Shaping an antibody Fv against a HigA family antitoxin

The starting design is an antibody Fv that sits across helices and the N-terminal loop of its target, a HigA family addiction module antitoxin from Faecalibaculum.

Target sequence: MESSKTYIAFQPGYYLQEYIEDREISEEELAEKMNVSVQYIKDLINGDAPMTRETSVKLECALGLSSGYWLRLEKGYQKRLKLVREENELEKREKPQ

Starting design: VH: EVQLVESGGGLVQPGGSLRLSCAASGFTSSPYMIHWVRQAPGKGLEWVGWIFSQKNKTDYADSVKGRFTISADTSKNTAYLQMNSLRAEDTAVYYCARIFPFPGYWGQGTLVTVSS VL: DIQMTQSPSSLSASVGDRVTITCRASQDLDFFIAWYQQKPGKAPKLLIYSADILDSGVPSRFSGSGSGTDFTLTISSLQPEDFATYYCQQTLTTPFTFGQGTKVEIK

Co-folded model of the target and the binder:
């Protein structure tokens, strides 16, 4: 998650974390279902790995939510992230040391 | 089972203070984004403010800025709404909610009445 | 602040009717909007987020549509348990403002 004065950008992994917690699915269990490492799941949740088409399909197979859903979240994240970064950059110019 | 429970509501005089609590249970160790939303009797929903406890980031509606403070104690899995300089128009049922991301979880609400 | 204007403020309908509620934002939200149902004396319940994605356990008769500034919640065949007040909320930027609500009443 990244934020600025007025905007907040949530990576798809934040939604993933909330979903698996609600369903009582561990990160280890999800990694096993997706045939990926536990570290990869942690990287998705933290926003250190991108939500790719390949990953979205693996998530659909593991959790039942469509790959289109995960890709919609990624699109929204990138849009909000641009707004966050632009506002933060503007704020730096307005508050020089 | 995921559950949010508000407490601390009651009757208070104008200019007084009150602290509400939002206790969360059934959540594993994850970042919390807790919103406070209020509803005056017979009226609609009004967003009050939020905290993202992982980053200790808060924001507030203009109607409460400078009077209300949101905080969290992650060791107790609890968020707080400190309300100072209360006014009659602050009379409402106060909900805590976890609205972003999904799923949406809401507490049952706690009534705050500001009256002489 | 982003203003959210719901229409209508109330409506009367019969079981089986198709009900449509609209919400207009004062700024482009893309798809950053949620819809809630609230019954008297109860907390709001999330129905739809990201404009058109149903929350878990929400009946398929509920649907959301729209993008940008104009959004719609539709109940395809109204059921007795759907008589409630419905709210939209923009989820783009703080303050995360709600619409004023739409009360759906039995005809």
């Amino acid at each position: 998650m990244e934020s600025s004065k007025t905007y907040i950008a949530f990576q798809p992994g934040y939604y993933l974390q909330e979903y698996i917690e609600d369903r009582e699915i561990s990160e280890e269990e999800l990694a096993e279902k997706m045939n990926v490492s536990v570290q990869y799941i942690k990287d998705l949740i933290n926003g250190d790995a991108p939500m790719t088409r390949e990953t979205s399909v693996k998530l659909e197979c593991a959790l039942g939510l469509s790959s289109g859903y995960w890709l919609r979240l990624e699109k929204g994240y990138q849009k909000r992230l641009k707004l966050v970064r632009e506002e933060n950059e503007l704020e730096k110019r307005e508050k020089p040391q | 089972e995921v559950q949010l429970v508000e407490s601390g509501g009651g009757l208070v005089q104008p200019g007084g203070s009150l602290r509400l609590s939002c206790a969360a249970s059934g959540f594993t160790s994850s970042p919390y984004m807790i919103h406070w939303v209020r509803q005056a009797p017979g009226k609609g929903l009004e967003w009050v403010g939020w905290i993202f406890s992982q980053k200790n980031k808060t924001d507030y509606a203009d109607s409460v800025k400078g009077r209300f403070t949101i905080s969290a104690d992650t060791s107790k899995n609890t968020a707080y709404l400190q309300m100072n300089s209360l006014r009659a128009e602050d009379t409402a049922v106060y909900y805590c909610a976890r609205i972003f991301p999904f799923p949406g979880y809401w507490g049952q609400g706690t009534l705050v009445t500001v009256s002489s | 602040d982003i203003q959210m204007t719901q229409s209508p403020s109330s409506l009367s309908a019969s079981v089986g009717d198709r009900v449509t509620i609209t919400c207009r934002a004062s700024q482009d939200l893309d798809f950053f909007i949620a819809w809630y149902q609230q019954k008297p004396g109860k907390a709001p319940k999330l129905l739809i987020y990201s404009a058109d994605i149903l929350d878990s356990g929400v009946p398929s008769r509920f649907s959301g549509s729209g993008s940008g500034t104009d959004f719609t919640l539709t109940i395809s065949s109204l059921q007795p348990e759907d008589f409630a007040t419905y709210y939209c909320q923009q989820t783009l930027t703080t303050p995360f403002t709600f619409g004023q609500g739409t009360k759906v009443e039995i005809k």

Binder residues carry H: (heavy chain) or L: (light chain), and target residues have no prefix. Numbering is sequential along each chain. All structures and effects on binding here are computed, not measured.

The heavy chain covers I8, F10, Y14 and Y15, and H:R98 forms a salt bridge with E18. The light chain lays aromatic rings on Y69, R72, G76 and R80, and pairs aspartates with R72 and K79. Each variant is built on and compared with the best design so far, called the template.

1. Q: Should H:K57D go into the affinity-maturation round? A: It is optional; predicted binding seems unaffected. In CDR-H2, lysine rests on S3 and hydrogen-bonds to the S4 backbone. Aspartate bonds to S3 instead, apparently an even trade, and the template keeps lysine.

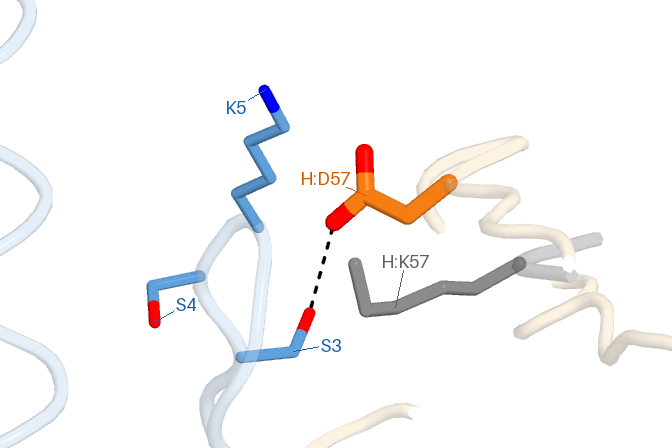
H:K57D beside S3, S4 and K5, with the old side chain gray, the new one orange and target residues blue. Here and below, any dashes link polar atoms that lie close in one sampled model; the text follows the consensus of the predictions, so the two can differ.

2. Q: Would the L:F96L variant bind less well than the template? A: No, it is predicted to bind about as well. Neither side chain holds a lasting target contact from this CDR-L3 position, which may explain the tolerance. The template is unchanged.

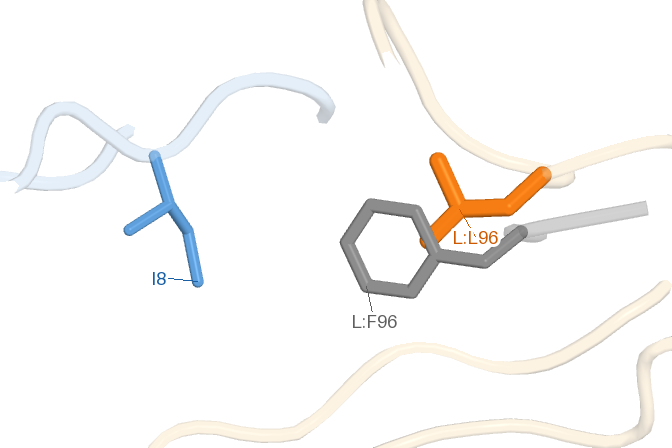
L:F96L with target residue I8.

3. Q: True or false: L:I53F makes the Fv a weaker binder. A: False, it is predicted to be stronger. Isoleucine in CDR-L2 touches only Y69, whereas phenylalanine also reaches R72. A broad, flat ring plausibly fits better against tyrosine and arginine. This variant becomes the template.

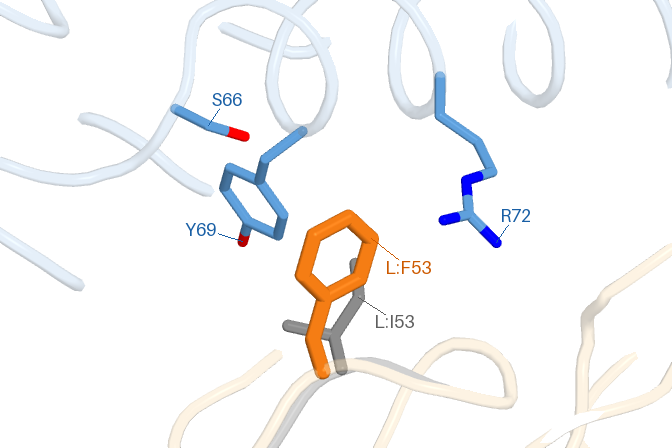
L:I53F with S66, Y69 and R72.

4. Q: Could H:F100L cost the binder some of its grip? A: No, the modelled grip stays much as before. The CDR-H3 phenylalanine lies against F10 and R80, which leucine only grazes, so this packing seems dispensable. The template retains phenylalanine.

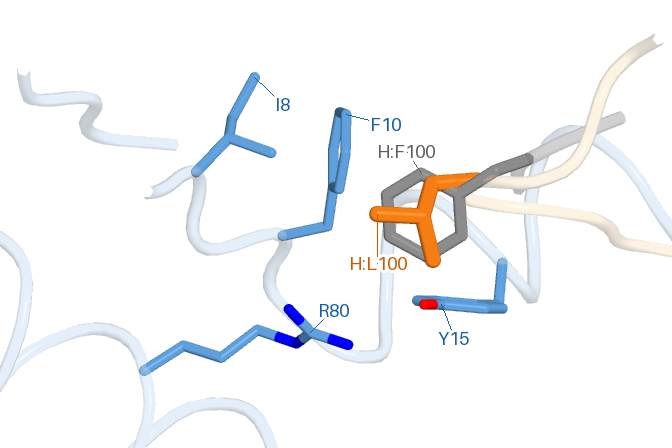
H:F100L with I8, F10, Y15 and R80.

5. Q: Should L:F31Y be avoided? A: Not necessarily; it is predicted to be neutral. The CDR-L1 ring loses contact with G76 on gaining a hydroxyl but stays against R72, which may be enough. The substitution is not carried forward.

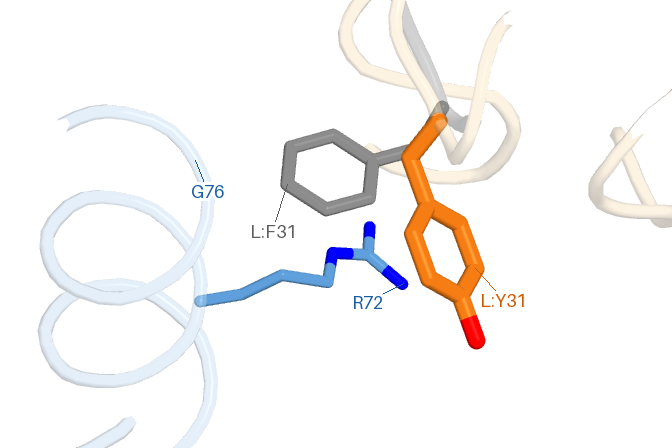
L:F31Y with R72 and G76.

6. Q: Should H:P31K + H:Y32R go into the affinity-maturation round? A: Yes; predicted binding improves greatly. In CDR-H1, lysine gives up most of proline's contact with Y14. Arginine replaces a tyrosine that has no steady partner, and it lies along Y14 and E18, hydrogen-bonds to Q17 and the Y14 backbone, and forms a salt bridge with E21. Nearby, the H:T28 backbone gains a bond to E21.

A long, positive side chain seems well suited to this acidic helix, although neither substitution is tested alone. Both enter the template.

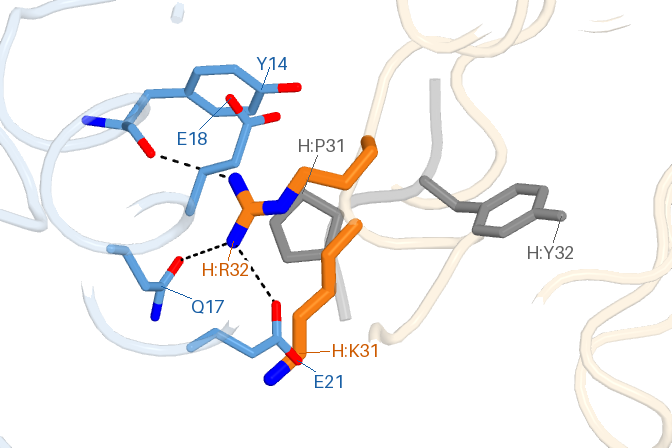
H:P31K + H:Y32R with Y14, Q17, E18 and E21, the old binder overlaid on the new pose.

7. Q: Would the L:F53Y variant bind less well than the template? A: Yes, it is expected to. Tyrosine keeps Y69 and R72, exchanges G68 for S66 and adds a hydrogen bond to the Y69 backbone. Stripping water from the hydroxyl may cost more than that bond repays. Phenylalanine stays.

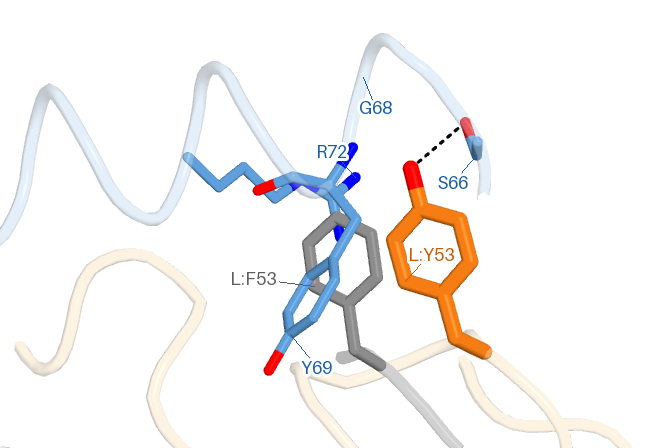
L:F53Y with S66, G68, Y69 and R72.

8. Q: True or false: H:T28Y weakens binding. A: True, predicted binding is far weaker. This CDR-H1 threonine hydrogen-bonds to E21 through both backbone and side chain. Tyrosine finds no stable contact, and H:R32 loses Y14, suggesting that the bulky ring unsettles the loop. Threonine is kept.

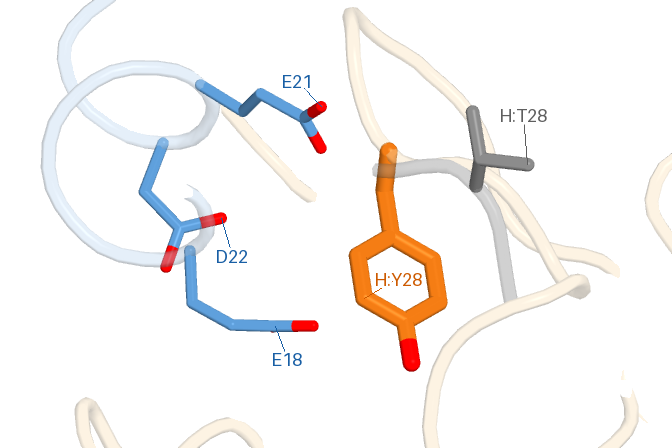
H:T28Y with E18, E21 and D22.

9. Q: Could H:K31R loosen the binder's grip? A: No, the computed grip is about the same. Lysine only brushes Y14, while arginine forms a salt bridge with E21. However, H:R32 loses its bond to the Y14 backbone, perhaps cancelling the gain. The template stands.

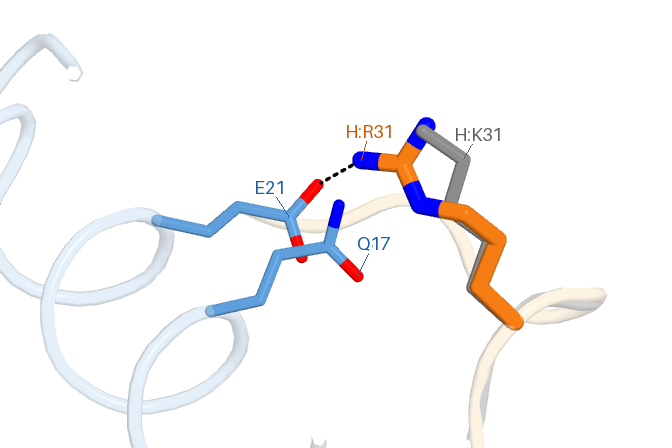
H:K31R with Q17 and E21.

10. Q: Should H:F27W be avoided? A: Yes, predicted binding drops sharply. The CDR-H1 phenylalanine skims E21 and D22, and tryptophan skims only D22. Although H:R32 gains a salt bridge with D22, H:T28 loses its bonds to E21 and H:V2 leaves D22. The larger ring probably displaces its neighbours, and it is not adopted.

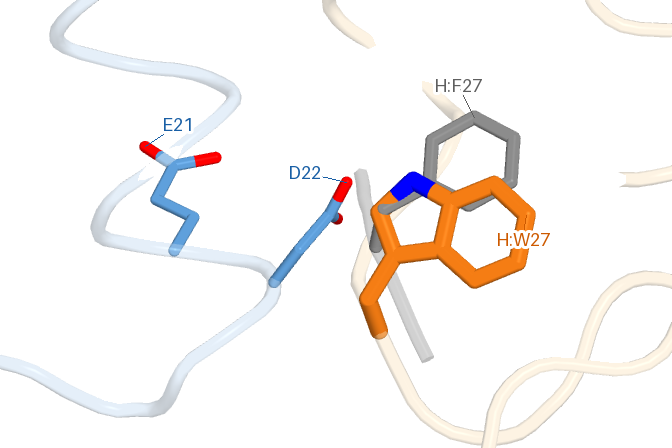
H:F27W with E21 and D22.

11. Q: Should H:R32K + L:F31L go into the affinity-maturation round? A: No; the pair severely undermines predicted binding. Lysine keeps E18 and the E21 salt bridge but lacks arginine's hydrogen bonds to Y14 and Q17, and H:T28 releases E21. Leucine holds R72 but loses the ring's contacts with K75 and G76. Either substitution could be responsible, and neither is kept.

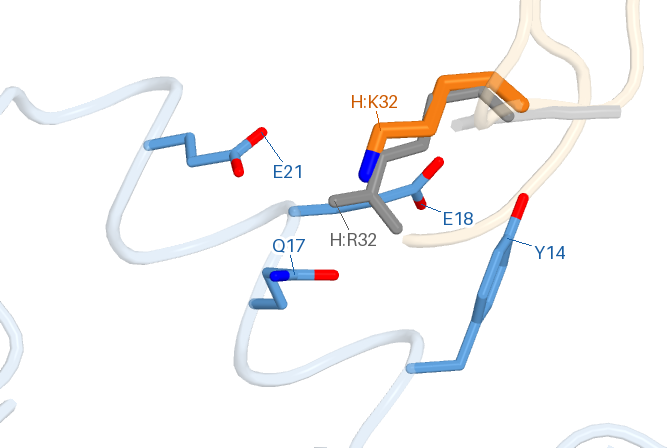
H:R32K with Y14, Q17, E18 and E21.

12. Q: Would the H:R32K + H:F102W variant bind less well than the template? A: Yes, far less well by prediction. In CDR-H3, tryptophan keeps Y19 and L65 but trades Y69 for Y15. Lysine again loses Y14 and Q17, and H:T28 again releases E21. The repetition suggests that charge alone cannot replace arginine's branched hydrogen-bonding head, though H:R32K is never tested singly. The template is unchanged.

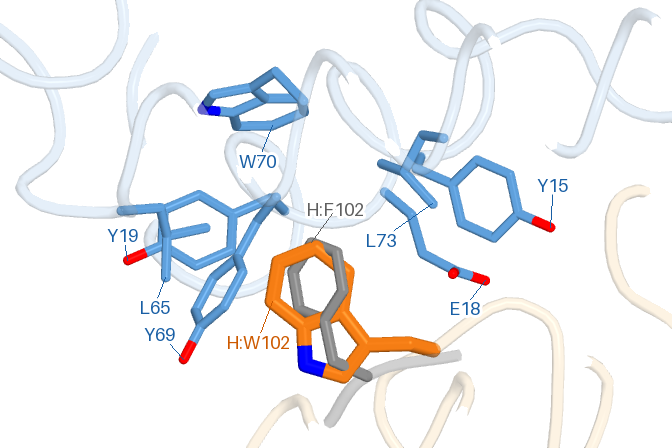
H:F102W with nearby target residues including Y15, Y19, L65 and Y69.

13. Q: True or false: H:P101G makes the Fv a weaker binder. A: False, predicted binding strengthens. Proline in CDR-H3 presses against Y15 and L73, while glycine scarcely meets Y15 and E18, so the contacts do not explain the gain. A freer backbone may let the loop settle better. Glycine joins the template.

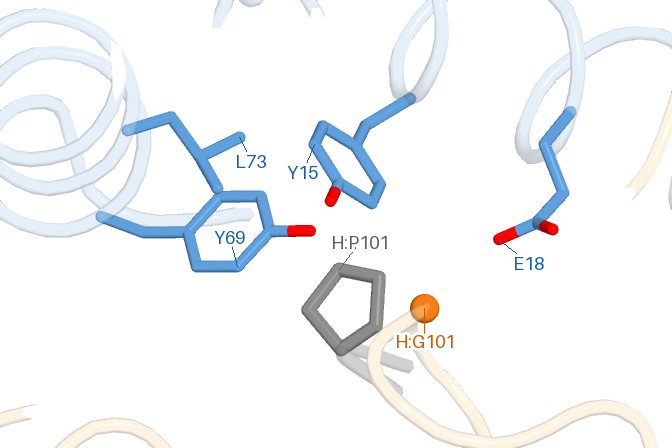
H:P101G with Y15, E18, Y69 and L73.

14. Q: Could H:P103R cost the binder some of its grip? A: Yes, the modelled grip loosens. This CDR-H3 proline hardly reaches D22 and R23, whereas arginine forms salt bridges with E18 and D22. But the pose shifts, breaking the bonds from H:T28 to E21 and from H:R32 to the Y14 backbone. Those losses seem to outweigh the new pairing, and proline stays.

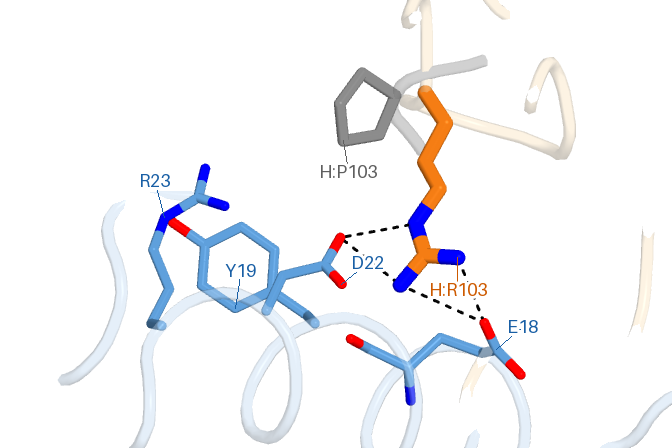
H:P103R with E18, Y19, D22 and R23.

15. Q: Should L:T94L be avoided? A: Yes, binding is predicted to drop. The CDR-L3 threonine shares a backbone-to-backbone hydrogen bond with T6. Leucine exchanges this for packing against I8, while the CDR-L1 rings lose contacts with K75 and K79. The new hydrophobic contact appears to be poor compensation, and threonine remains.

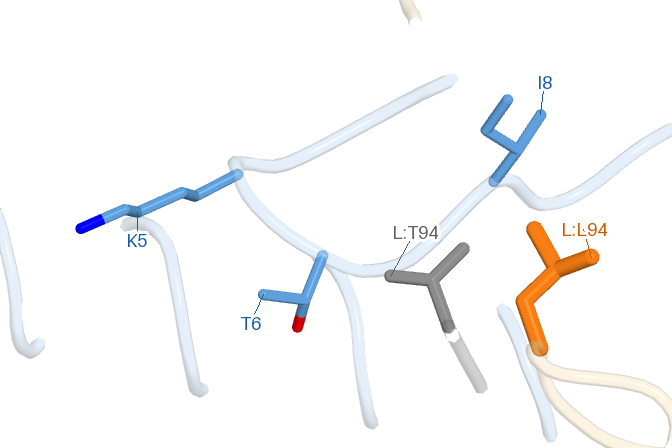
L:T94L with K5, T6 and I8.

16. Q: Should L:T94R go into the affinity-maturation round? A: It is optional; computed binding barely changes. Arginine preserves the backbone bond to T6 and also leans on that residue. Set beside leucine, this suggests that the bond matters more than side-chain size. The template keeps threonine.

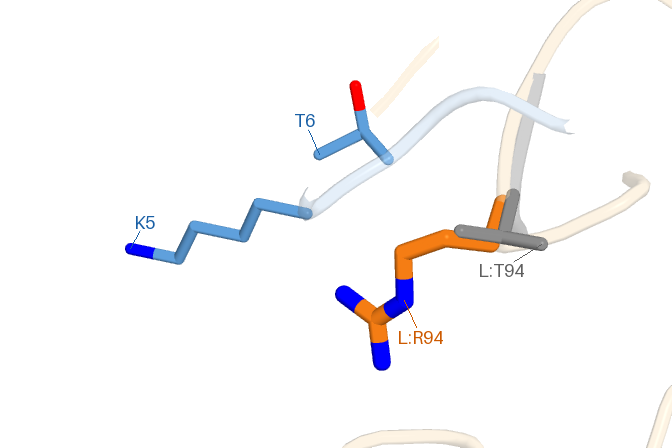
L:T94R with K5 and T6.

17. Q: Would the L:T91L variant bind less well than the template? A: No, it is expected to bind about as well. This CDR-L3 position hydrogen-bonds to R80 through its backbone with either residue, which probably explains the tolerance. Leucine is not carried forward.

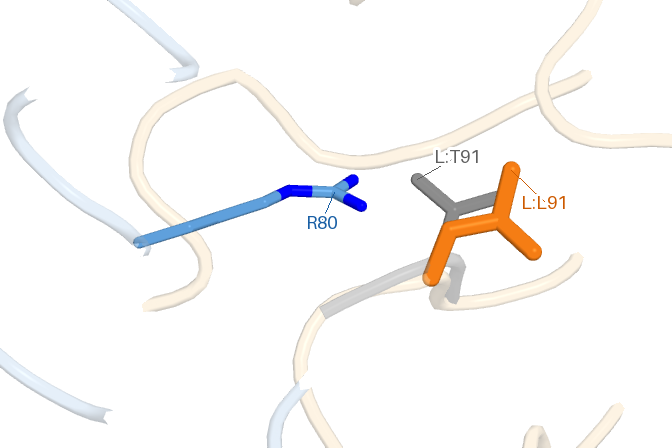
L:T91L with R80.

The best design overall carries H:P31K + H:Y32R + H:P101G + L:I53F. It is predicted to bind far better than the starting design, and its interface is modelled with confidence.

Final design: VH: EVQLVESGGGLVQPGGSLRLSCAASGFTSSKRMIHWVRQAPGKGLEWVGWIFSQKNKTDYADSVKGRFTISADTSKNTAYLQMNSLRAEDTAVYYCARIFGFPGYWGQGTLVTVSS VL: DIQMTQSPSSLSASVGDRVTITCRASQDLDFFIAWYQQKPGKAPKLLIYSADFLDSGVPSRFSGSGSGTDFTLTISSLQPEDFATYYCQQTLTTPFTFGQGTKVEIK

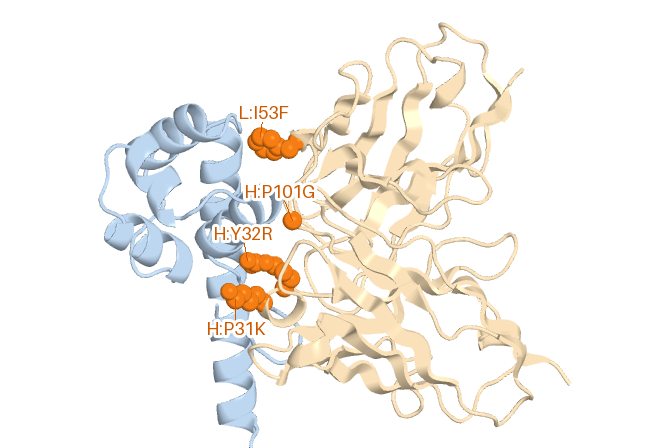
The final complex, with the target pale blue, the binder pale orange and side chains that differ from the start as orange spheres.

On the target helix bearing Y14, Q17, E18, E21 and D22, the predictions favor a well-placed polar network: arginine at H:32, a small hydroxyl side chain at H:28, and H:R98 paired with E18 and D22. In CDR-H3 they prefer glycine to proline at H:101, next to the H:F102 ring that covers Y19, L65 and Y69.

Around Y69 and R72, they favor phenylalanine at L:53 over isoleucine or tyrosine. Rings at L:31 and L:32 and aspartates at L:30 and L:52 complement the basic stretch from R72 to R80. CDR-L3 holds R80 and T6 through the backbones of L:91 and L:94, where the substitutions that preserve those bonds are tolerated.

The predictions argue against bulkier rings at H:27 and H:28, arginine at H:103, leucine at L:94 and, less certainly, lysine at H:32. Every variant that breaks the bonds between H:T28 and E21 is predicted to bind worse, even when it gains a salt bridge, so preserving the seating of CDR-H1 appears to matter more than adding contacts.